# Designing a minibinder against an outer membrane beta-barrel protein

The target is an outer membrane protein beta-barrel domain-containing protein from Vibrionaceae.

Target sequence: MKKALLLTAILSSFASVASAQDFGGFYLGAGLGTTDFDDGGLIDDANDYTNNAARLSTDSDGTTLKLIAGYQINRIVGIEAQYTKYGDTDVKALGTKLGTLKHDSFAISANLGYTFDNGLRPFGTIGLGSISYEEKGTGEAQGFDFDDNGGALRAGLGLEYAPASFNGFAIRAGYEADFYVMEVGIEDYSQSVGSFYIGSTYKF

Starting binder sequence: MYEEAIEFIENMQNEPYSPVEIFLSFNAAMRLVKLMNLRVRAEEDGEEGERIRRAIAELEDRLEAVLTELRRLKRERERRQ

Folding the sequences together gives this model.
Amino acid sequence: MKKALLLTAILSSFASVASAQDFGGFYLGAGLGTTDFDDGGLIDDANDYTNNAARLSTDSDGTTLKLIAGYQINRIVGIEAQYTKYGDTDVKALGTKLGTLKHDSFAISANLGYTFDNGLRPFGTIGLGSISYEEKGTGEAQGFDFDDNGGALRAGLGLEYAPASFNGFAIRAGYEADFYVMEVGIEDYSQSVGSFYIGSTYKF
Amino acid sequence: MYEEAIEFIENMQNEPYSPVEIFLSFNAAMRLVKLMNLRVRAEEDGEEGERIRRAIAELEDRLEAVLTELRRLKRERERRQ
Repeated sequence: MKKALLLTAILSSFASVASAQDFGGFYLGAGLGTTDFDDGGLIDDANDYTNNAARLSTDSDGTTLKLIAGYQINRIVGIEAQYTKYGDTDVKALGTKLGTLKHDSFAISANLGYTFDNGLRPFGTIGLGSISYEEKGTGEAQGFDFDDNGGALRAGLGLEYAPASFNGFAIRAGYEADFYVMEVGIEDYSQSVGSFYIGSTYKF
Repeated sequence: MYEEAIEFIENMQNEPYSPVEIFLSFNAAMRLVKLMNLRVRAEEDGEEGERIRRAIAELEDRLEAVLTELRRLKRERERRQ
């Protein structure tokens, strides 16, 4: 009886300390953003190797979609999983679009920040995931696709706003990127694809 | 097929490639690189080795398809000259 009361008191004390309970809970959300592809110098090297006969270029104008799920543990730390479908990146040769790069990622990150009493949360993310890369041929190149996948490092920064009056809804804006290495023969290219995004979440 | 994929890239400086020829030449080069990376592991045992050998076979088929189209486009370009 007394030992159970002590254990209950100890567990209740942890719950009270962890009960920045205004901040804890599971959340689900989605976001929309820009797409920012960095080929890590691959395009420049390909153009240089052919004495600029190829004149390859990329153009990233597509919209990125994010699905967000996570658990905020306290006002500082959370764990977040995301599926990100990056917007398309056009691949051009001699100024003509012949292909589309498509990137998808799934990542699990630590969300580290501080949720102030007014609901404002500056935060950063760091995590690991997978990235899928696909190049689809278009026009005269239709049907000539290429795909690959690999591991990625994820990092980001953002600001989230979830005052009590939002009743569990939050709005966030931020920048997140996936960093990966593409191996091309004896050369490795550190590539990244990132998004400046706005999103909304609901905490249960 | 490996030497031919490289030749398409190297000949690009010397011939008036169309945009699609440029794109497919680099598409073939990327497949070649992936094949070379996988062939280092082609003799692995077990399930992983079998998966690698299947991936190699698939990539070789896709590379040959790209090279076939490049050959067709080159013949078209040469007929117009």

All structures and effects described here are model predictions, untested by experiment.

## Trial 1: Positions 12 and 22

The binder receives two substitutions, methionine 12 to valine in helix 1 and isoleucine 22 to phenylalanine in helix 2. The result is a poorer predicted binder than the starting design, which is kept.

Originally, Met12 rests against the target's Thr50, Ala53 and Ala54, and Ile22 against its Ala54, Ala93 and Leu94. The variant cannot be placed reliably on the target. Valine may be too short or phenylalanine too bulky for this surface, but their effects cannot be separated.

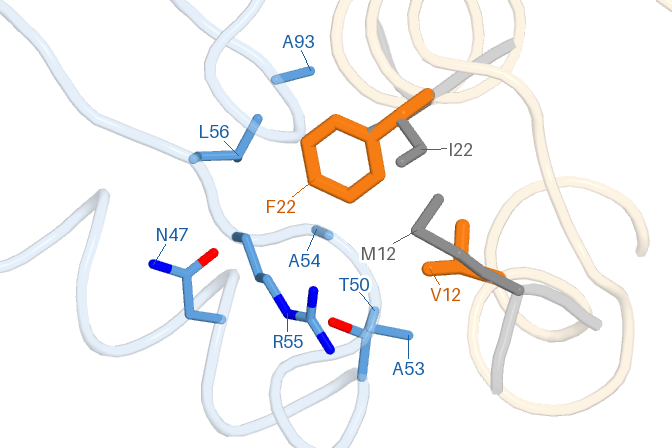
Methionine 12 to valine and isoleucine 22 to phenylalanine, overlaid on the earlier pose near target Thr50, Ala54 and Ala93, with old side chains gray, new ones orange and target residues blue. Throughout, dashed lines are the polar contacts of just the one model drawn; the description keeps to bonds found in a majority of the models.

## Trial 2: Position 31

Changing arginine 31 to lysine, in binder helix 2, has a large positive predicted effect. This variant becomes the best design so far.

Both side chains hydrogen-bond to the backbone of target Asp145 and lie against Phe146. Elsewhere, binder Glu10 gains packing with target Tyr49, and binder Lys34 with target Asp148. Lysine keeps the positive charge with a smaller head group and may let the helix settle more closely, although its own unchanged contacts do not explain so large a gain.

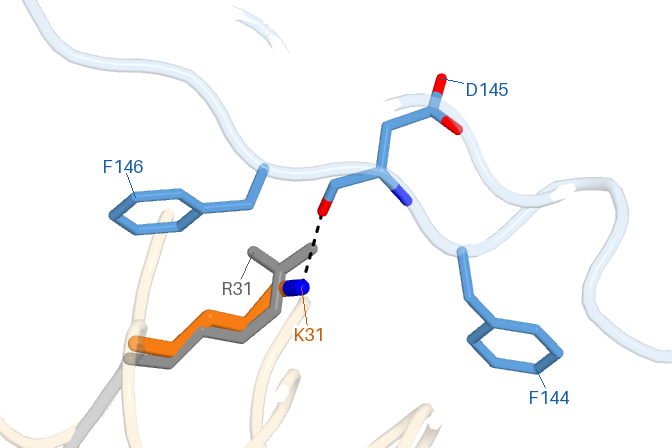
Arginine 31 to lysine, beside target Phe144, Asp145 and Phe146.

## Trial 3: Position 13

The substitution of glutamine 13 to serine, in helix 1, is disfavored by the calculation and is discarded.

Glutamine only grazes target Tyr49, Thr50, Asn51 and Ala53, whereas the shorter serine sits against Tyr49. The binder's Ile9 and Glu10 lose their contacts with that tyrosine, including a hydrogen bond, while its Met12, Ile22 and Val33 gain contacts with target Tyr49, Thr50 and Glu183, respectively. This mixed exchange offers no clear cause for the decline.

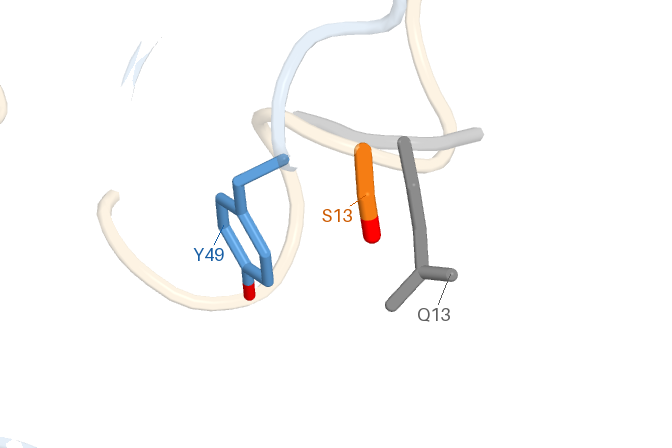
Glutamine 13 to serine near target Tyr49, with the earlier binder overlaid on the new pose.

## Trial 4: Position 37

In helix 2, changing asparagine 37 to arginine has an essentially neutral predicted effect, so asparagine stays.

Asparagine scarcely reaches target Glu183, while arginine forms salt bridges with both Glu183 and Asp148. Such pairs may only repay the cost of shedding water and immobilizing a long side chain. The contacts elsewhere shift just as in trial 3, which suggests that this rearrangement need not be harmful in itself.

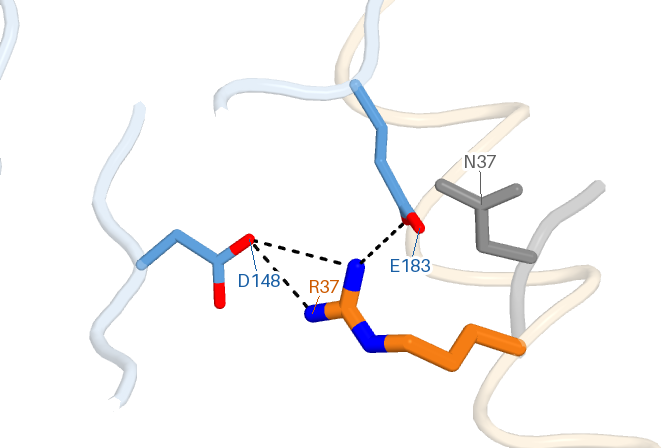
Asparagine 37 to arginine, with target Asp148 and Glu183.

## Trial 5: Position 13

With glutamine 13 changed to glutamate, the binder performs about as well in silico as the best design so far. The substitution is not retained.

Glutamate, similar in size but negatively charged, replaces glutamine's glancing contacts with a hydrogen bond to target Asn51. As at position 37, an added polar interaction brings no evident benefit, perhaps because water satisfies these groups equally well.

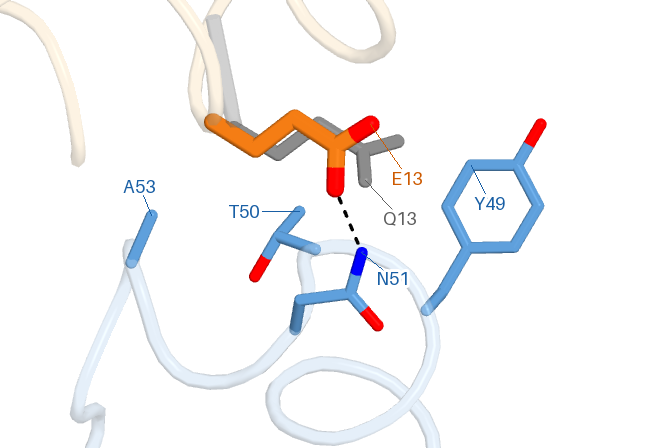
Glutamine 13 to glutamate, near target Tyr49, Thr50, Asn51 and Ala53.

## Trial 6: Positions 31 and 33

This trial combines lysine 31 to isoleucine with valine 33 to glycine, both in helix 2. The variant is expected to be a much weaker binder and is set aside.

Lys31 had bonded to the backbone of target Asp145 and leaned on Phe146, while Val33 had touched target Val184. No dependable complex is now predicted. Isoleucine has no side-chain hydrogen bond donor, and glycine both removes packing surface and tends to destabilize helices. Either change, or both, could be responsible.

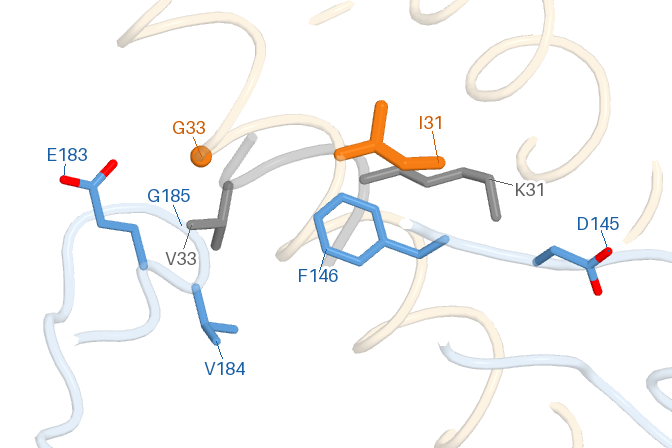
Lysine 31 to isoleucine and valine 33 to glycine, with target Asp145, Phe146 and Val184.

## Trial 7: Positions 26 and 30

Phenylalanine 26 to tyrosine and methionine 30 to lysine alter successive turns of helix 2. The pair outperforms the best design so far in silico and is carried forward with Lys31.

Phe26 had contacted target Ala46, Ala54 and Leu56; Tyr26 keeps Ala46 and trades the others for Leu42 and Val184. Met30 had rested on target Phe146. Lys30 preserves that contact, extends along Met182 and Val184, hydrogen-bonds to Tyr133 and forms a salt bridge with Glu135. Target Tyr49 also passes from binder Ile9 and Glu10 to Met12 and Gln13.

Lysine seems suited to this site because its hydrocarbon stem covers nonpolar residues while its charged tip reaches polar ones. The gain, however, can only be assigned to the pair.

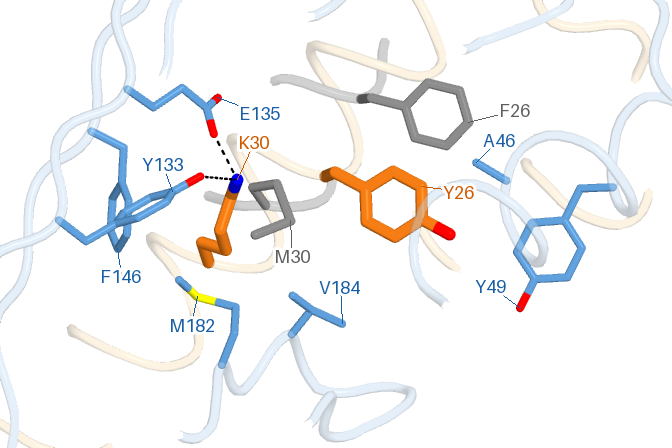
Phenylalanine 26 to tyrosine and methionine 30 to lysine, among target Ala46, Tyr133, Glu135, Phe146, Met182 and Val184.

## Trial 8: Position 33

Shortening valine 33 to alanine in helix 2 gives a better predicted binder, and the substitution joins the best design so far.

Valine had touched target Glu183 and Val184. Alanine keeps both and also meets Gly185, which now forms a backbone-to-backbone hydrogen bond with binder Ala29. A bond from binder Asn27 to target Glu135 is lost. The smaller side chain probably lets the backbones approach, and alanine's preference for helices may also help.

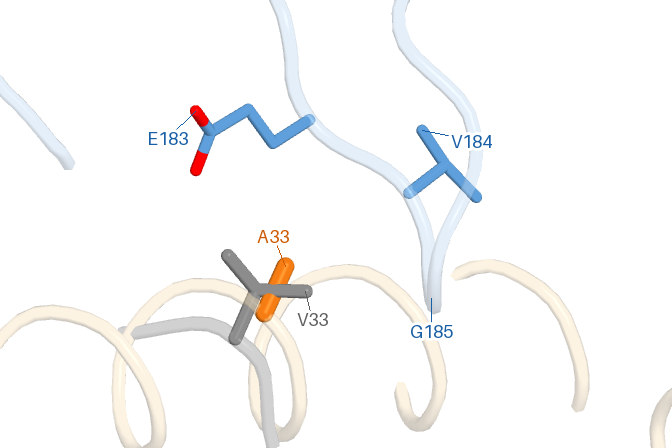
Valine 33 to alanine, beside target Glu183, Val184 and Gly185.

## Trial 9: Position 30

For lysine 30 to arginine, the predicted effect is negative, and lysine is retained.

Arginine maintains the salt bridge to target Glu135 and the packing with Phe146 and Met182, but loses the hydrogen bond to Tyr133 and the contact with Val184. Positive charge alone therefore seems insufficient: the broad, flat guanidinium group may fit less well than lysine's compact tip.

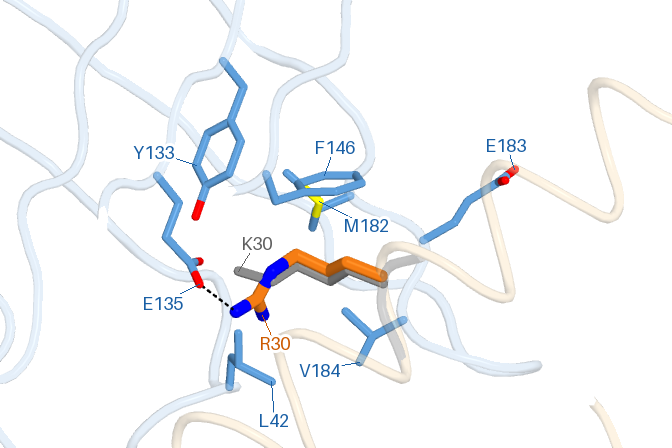
Lysine 30 to arginine, among target Tyr133, Glu135, Phe146, Met182 and Val184.

## Trial 10: Position 23

Changing phenylalanine 23 to alanine, in helix 2, is strongly disfavored by the calculation. The variant is dropped.

The phenyl ring covers a target patch formed by Val91, Leu98, Gly99, Glu135, Gly137 and Ala141. With alanine, no reliable binding arrangement emerges. Glycines in strands leave flat, open surface on which a ring can lie, and a methyl group presumably leaves most of that surface uncovered.

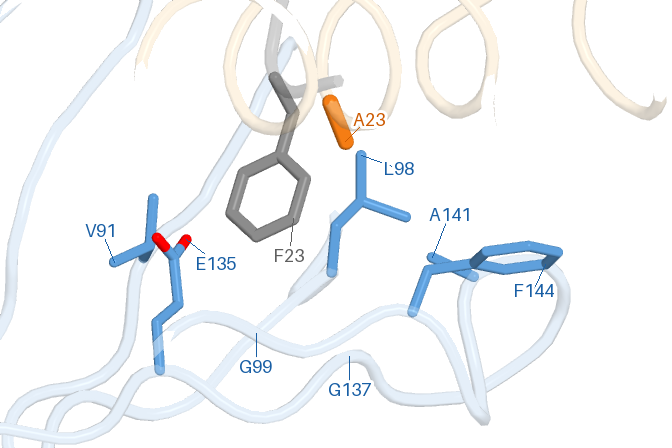
Phenylalanine 23 to alanine, with target Val91, Leu98, Gly99, Gly137 and Ala141.

## Trial 11: Positions 20 and 65

Valine 20 to arginine in helix 2 is paired with alanine 65 to valine in helix 3. The combination underperforms by a wide margin in silico, and neither substitution is kept.

Val20 had nestled against Glu140 and Ala141 in a target loop. Arginine still contacts Glu140 and bonds to its backbone, but leaves Ala141. Binder residue 65 only brushes target Phe144 in either form. A long, charged residue may suit this loop poorly, though the added bulk at position 65 could also disturb the binder's own fold.

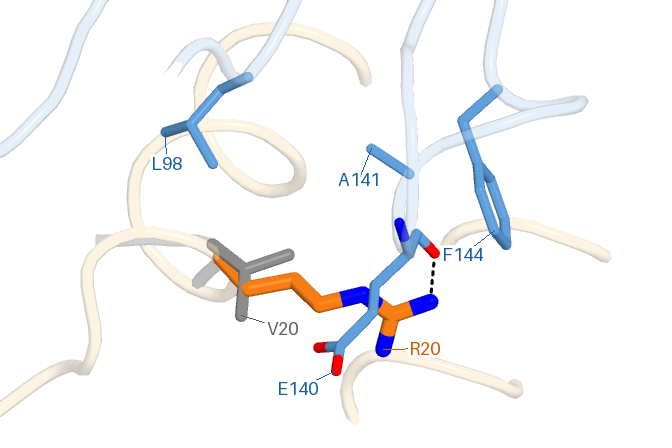
Valine 20 to arginine, near target Leu98, Glu140, Ala141 and Phe144.

## Trial 12: Position 31

The change of lysine 31 to tyrosine yields a far poorer predicted binder, so lysine remains.

Tyrosine reproduces the bond to the backbone of target Asp145 and the contact with Phe146. The losses lie elsewhere: binder Pro19 leaves target Ala93, binder Asn27 loses its bond to the backbone of target Phe144, and binder Lys30 leaves target Met182. The rigid ring may displace helix 2, at a cost that new contacts from helix 1 to target Tyr49 and Thr50 do not offset.

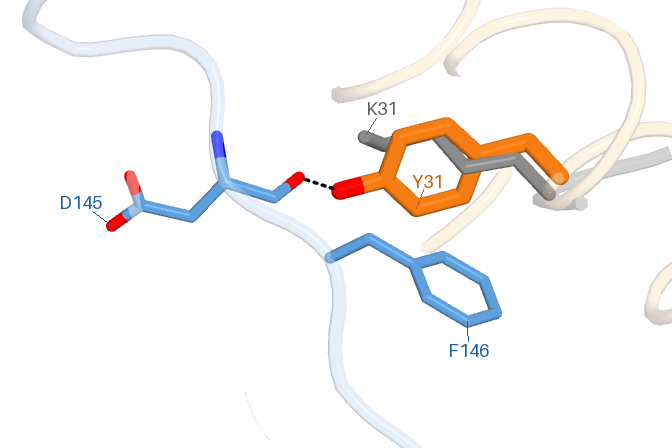
Lysine 31 to tyrosine, beside target Asp145 and Phe146.

## Trial 13: Position 23

The substitution of phenylalanine 23 to leucine has a large negative predicted effect and is not adopted.

Of the target patch under the phenyl ring, leucine reaches only Leu98. Hydrogen bonds from binder Asn27 to the target's Phe144 backbone and from binder Lys30 to target Tyr133 also disappear. Hydrophobicity is apparently not enough, since a branched side chain cannot reproduce the ring's broad face.

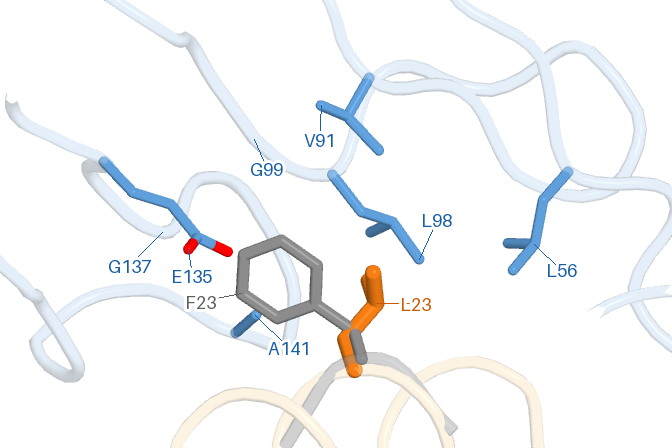
Phenylalanine 23 to leucine, with target Val91, Leu98, Gly99, Glu135 and Gly137.

## Trial 14: Positions 34 and 69

Here lysine 34 to histidine in helix 2 accompanies glutamate 69 to phenylalanine in helix 3. A much weaker binder is expected, and the best design so far stands.

Lys34 had lain along target Phe146, bonded to the backbone of Asp147 and formed a salt bridge with Asp148. Glu69 had rested against target Phe144. The variant's position on the target is too uncertain to interpret. Histidine, shorter and mostly uncharged, is unlikely to replace lysine's interactions, but the new phenylalanine may contribute to the loss as well.

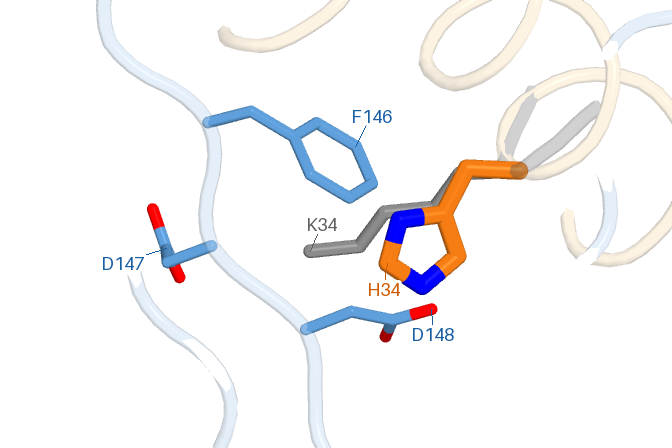
Lysine 34 to histidine, overlaid on the earlier pose beside target Phe146, Asp147 and Asp148.

## Trial 15: Position 23

When phenylalanine 23 is changed to arginine, the design underperforms severely in silico and is discarded.

The ring's contacts around target Val91, Leu98 and Gly99 give way to a complex that cannot be modelled with confidence. Although target Glu135 offers an opposite charge nearby, burying arginine against this mostly nonpolar patch is probably too costly.

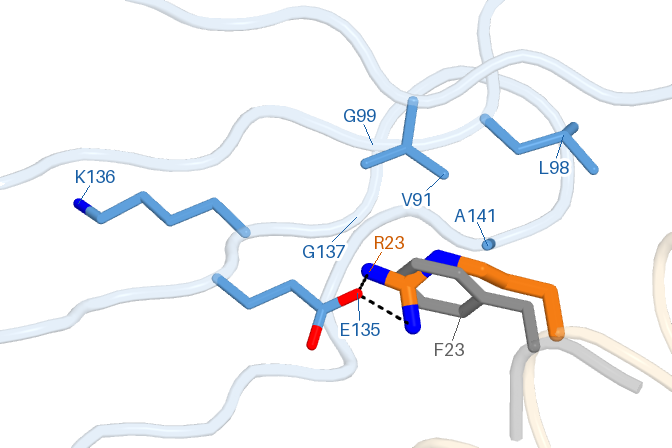
Phenylalanine 23 to arginine, with target Val91, Leu98, Gly99, Glu135 and Lys136.

## Trial 16: Position 19

The calculation disfavors proline 19 to valine, near the start of helix 2, and proline is kept.

Proline contacts target Ala93, while valine also reaches Ala54 and Leu98, so the contacts do not explain the decline. One possibility is that proline's restricted backbone helps define the beginning of the helix.

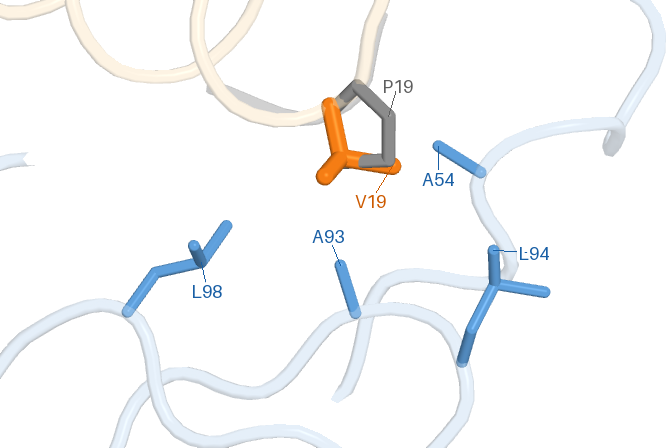
Proline 19 to valine, near target Ala54, Ala93, Leu94 and Leu98.

## Trial 17: Position 23

Changing phenylalanine 23 to tyrosine gives a poorer predicted binder, though the penalty is smaller than for alanine, leucine or arginine. Phenylalanine stays.

Tyrosine covers most of the same target patch and adds a hydrogen bond to Glu135, but loses Gly137. Nearby, binder Ile22 moves from target Thr50 to Ala93 and Leu94, and binder Tyr26 leaves target Ala46. The ring plausibly preserves much of the fit, while making room for the hydroxyl disturbs its neighbors.

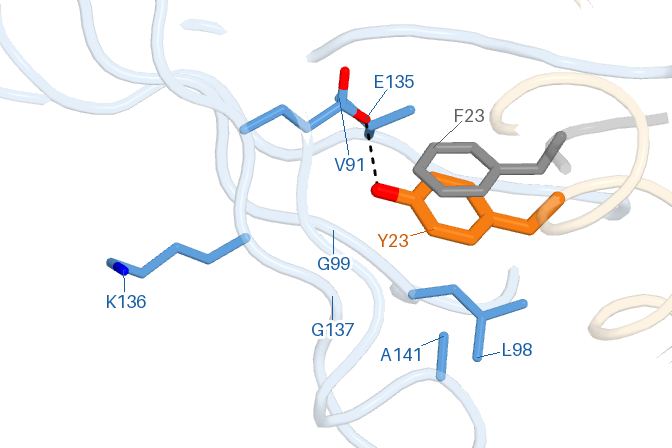
Phenylalanine 23 to tyrosine, with target Val91, Leu98, Gly99, Glu135 and Gly137.

## The final design and the target's preferences

The best design overall is that of trial 8. It carries phenylalanine 26 to tyrosine, methionine 30 to lysine, arginine 31 to lysine and valine 33 to alanine. It is a far better predicted binder than the starting design, and its interface is modelled with confidence.

Final binder sequence: MYEEAIEFIENMQNEPYSPVEIFLSYNAAKKLAKLMNLRVRAEEDGEEGERIRRAIAELEDRLEAVLTELRRLKRERERRQ

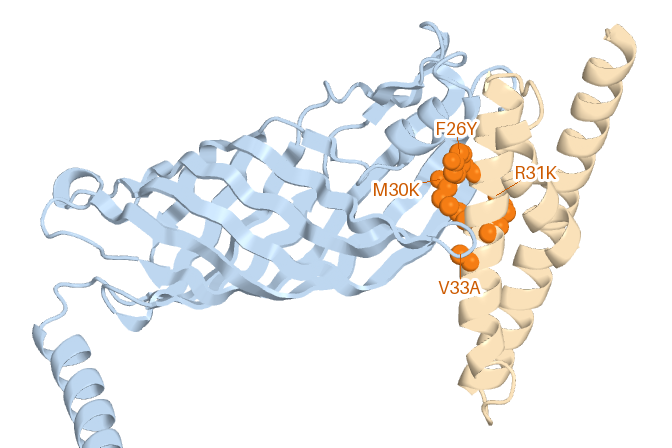
The final complex, with the target pale blue, the binder pale orange and the side chains that differ from the start as orange spheres.

The predictions favor an interface carried by binder helix 2, supported by Met12 and Gln13 against target Tyr49 and by Val66 and Glu69 against target Phe144. Binder position 23 calls for a flat, nonpolar ring over the target's glycine-containing patch, with phenylalanine preferred to every alternative tried. Proline is favored over valine at 19. At 33, alanine is favored over valine, apparently because it allows close backbone contact.

Around target Phe146, the calculations favor lysines at binder positions 30, 31 and 34, whose stems lie against that residue while their tips reach backbone groups or acidic side chains. Lysine surpasses arginine at both 30 and 31, and neighboring Asn27 adds hydrogen bonds to the target backbone. The support for binder Val20, Tyr26 and Lys34 is less direct, because each is varied only in a pair.

The changes to avoid, on these predictions, are removing the ring at 23 or making that position polar, and placing bulkier groups at 30 or 31. Extra polar contacts at 13 and 37 bring no computed advantage, so preserving the close fit of helix 2 appears to matter more than adding interactions at the edges of the interface.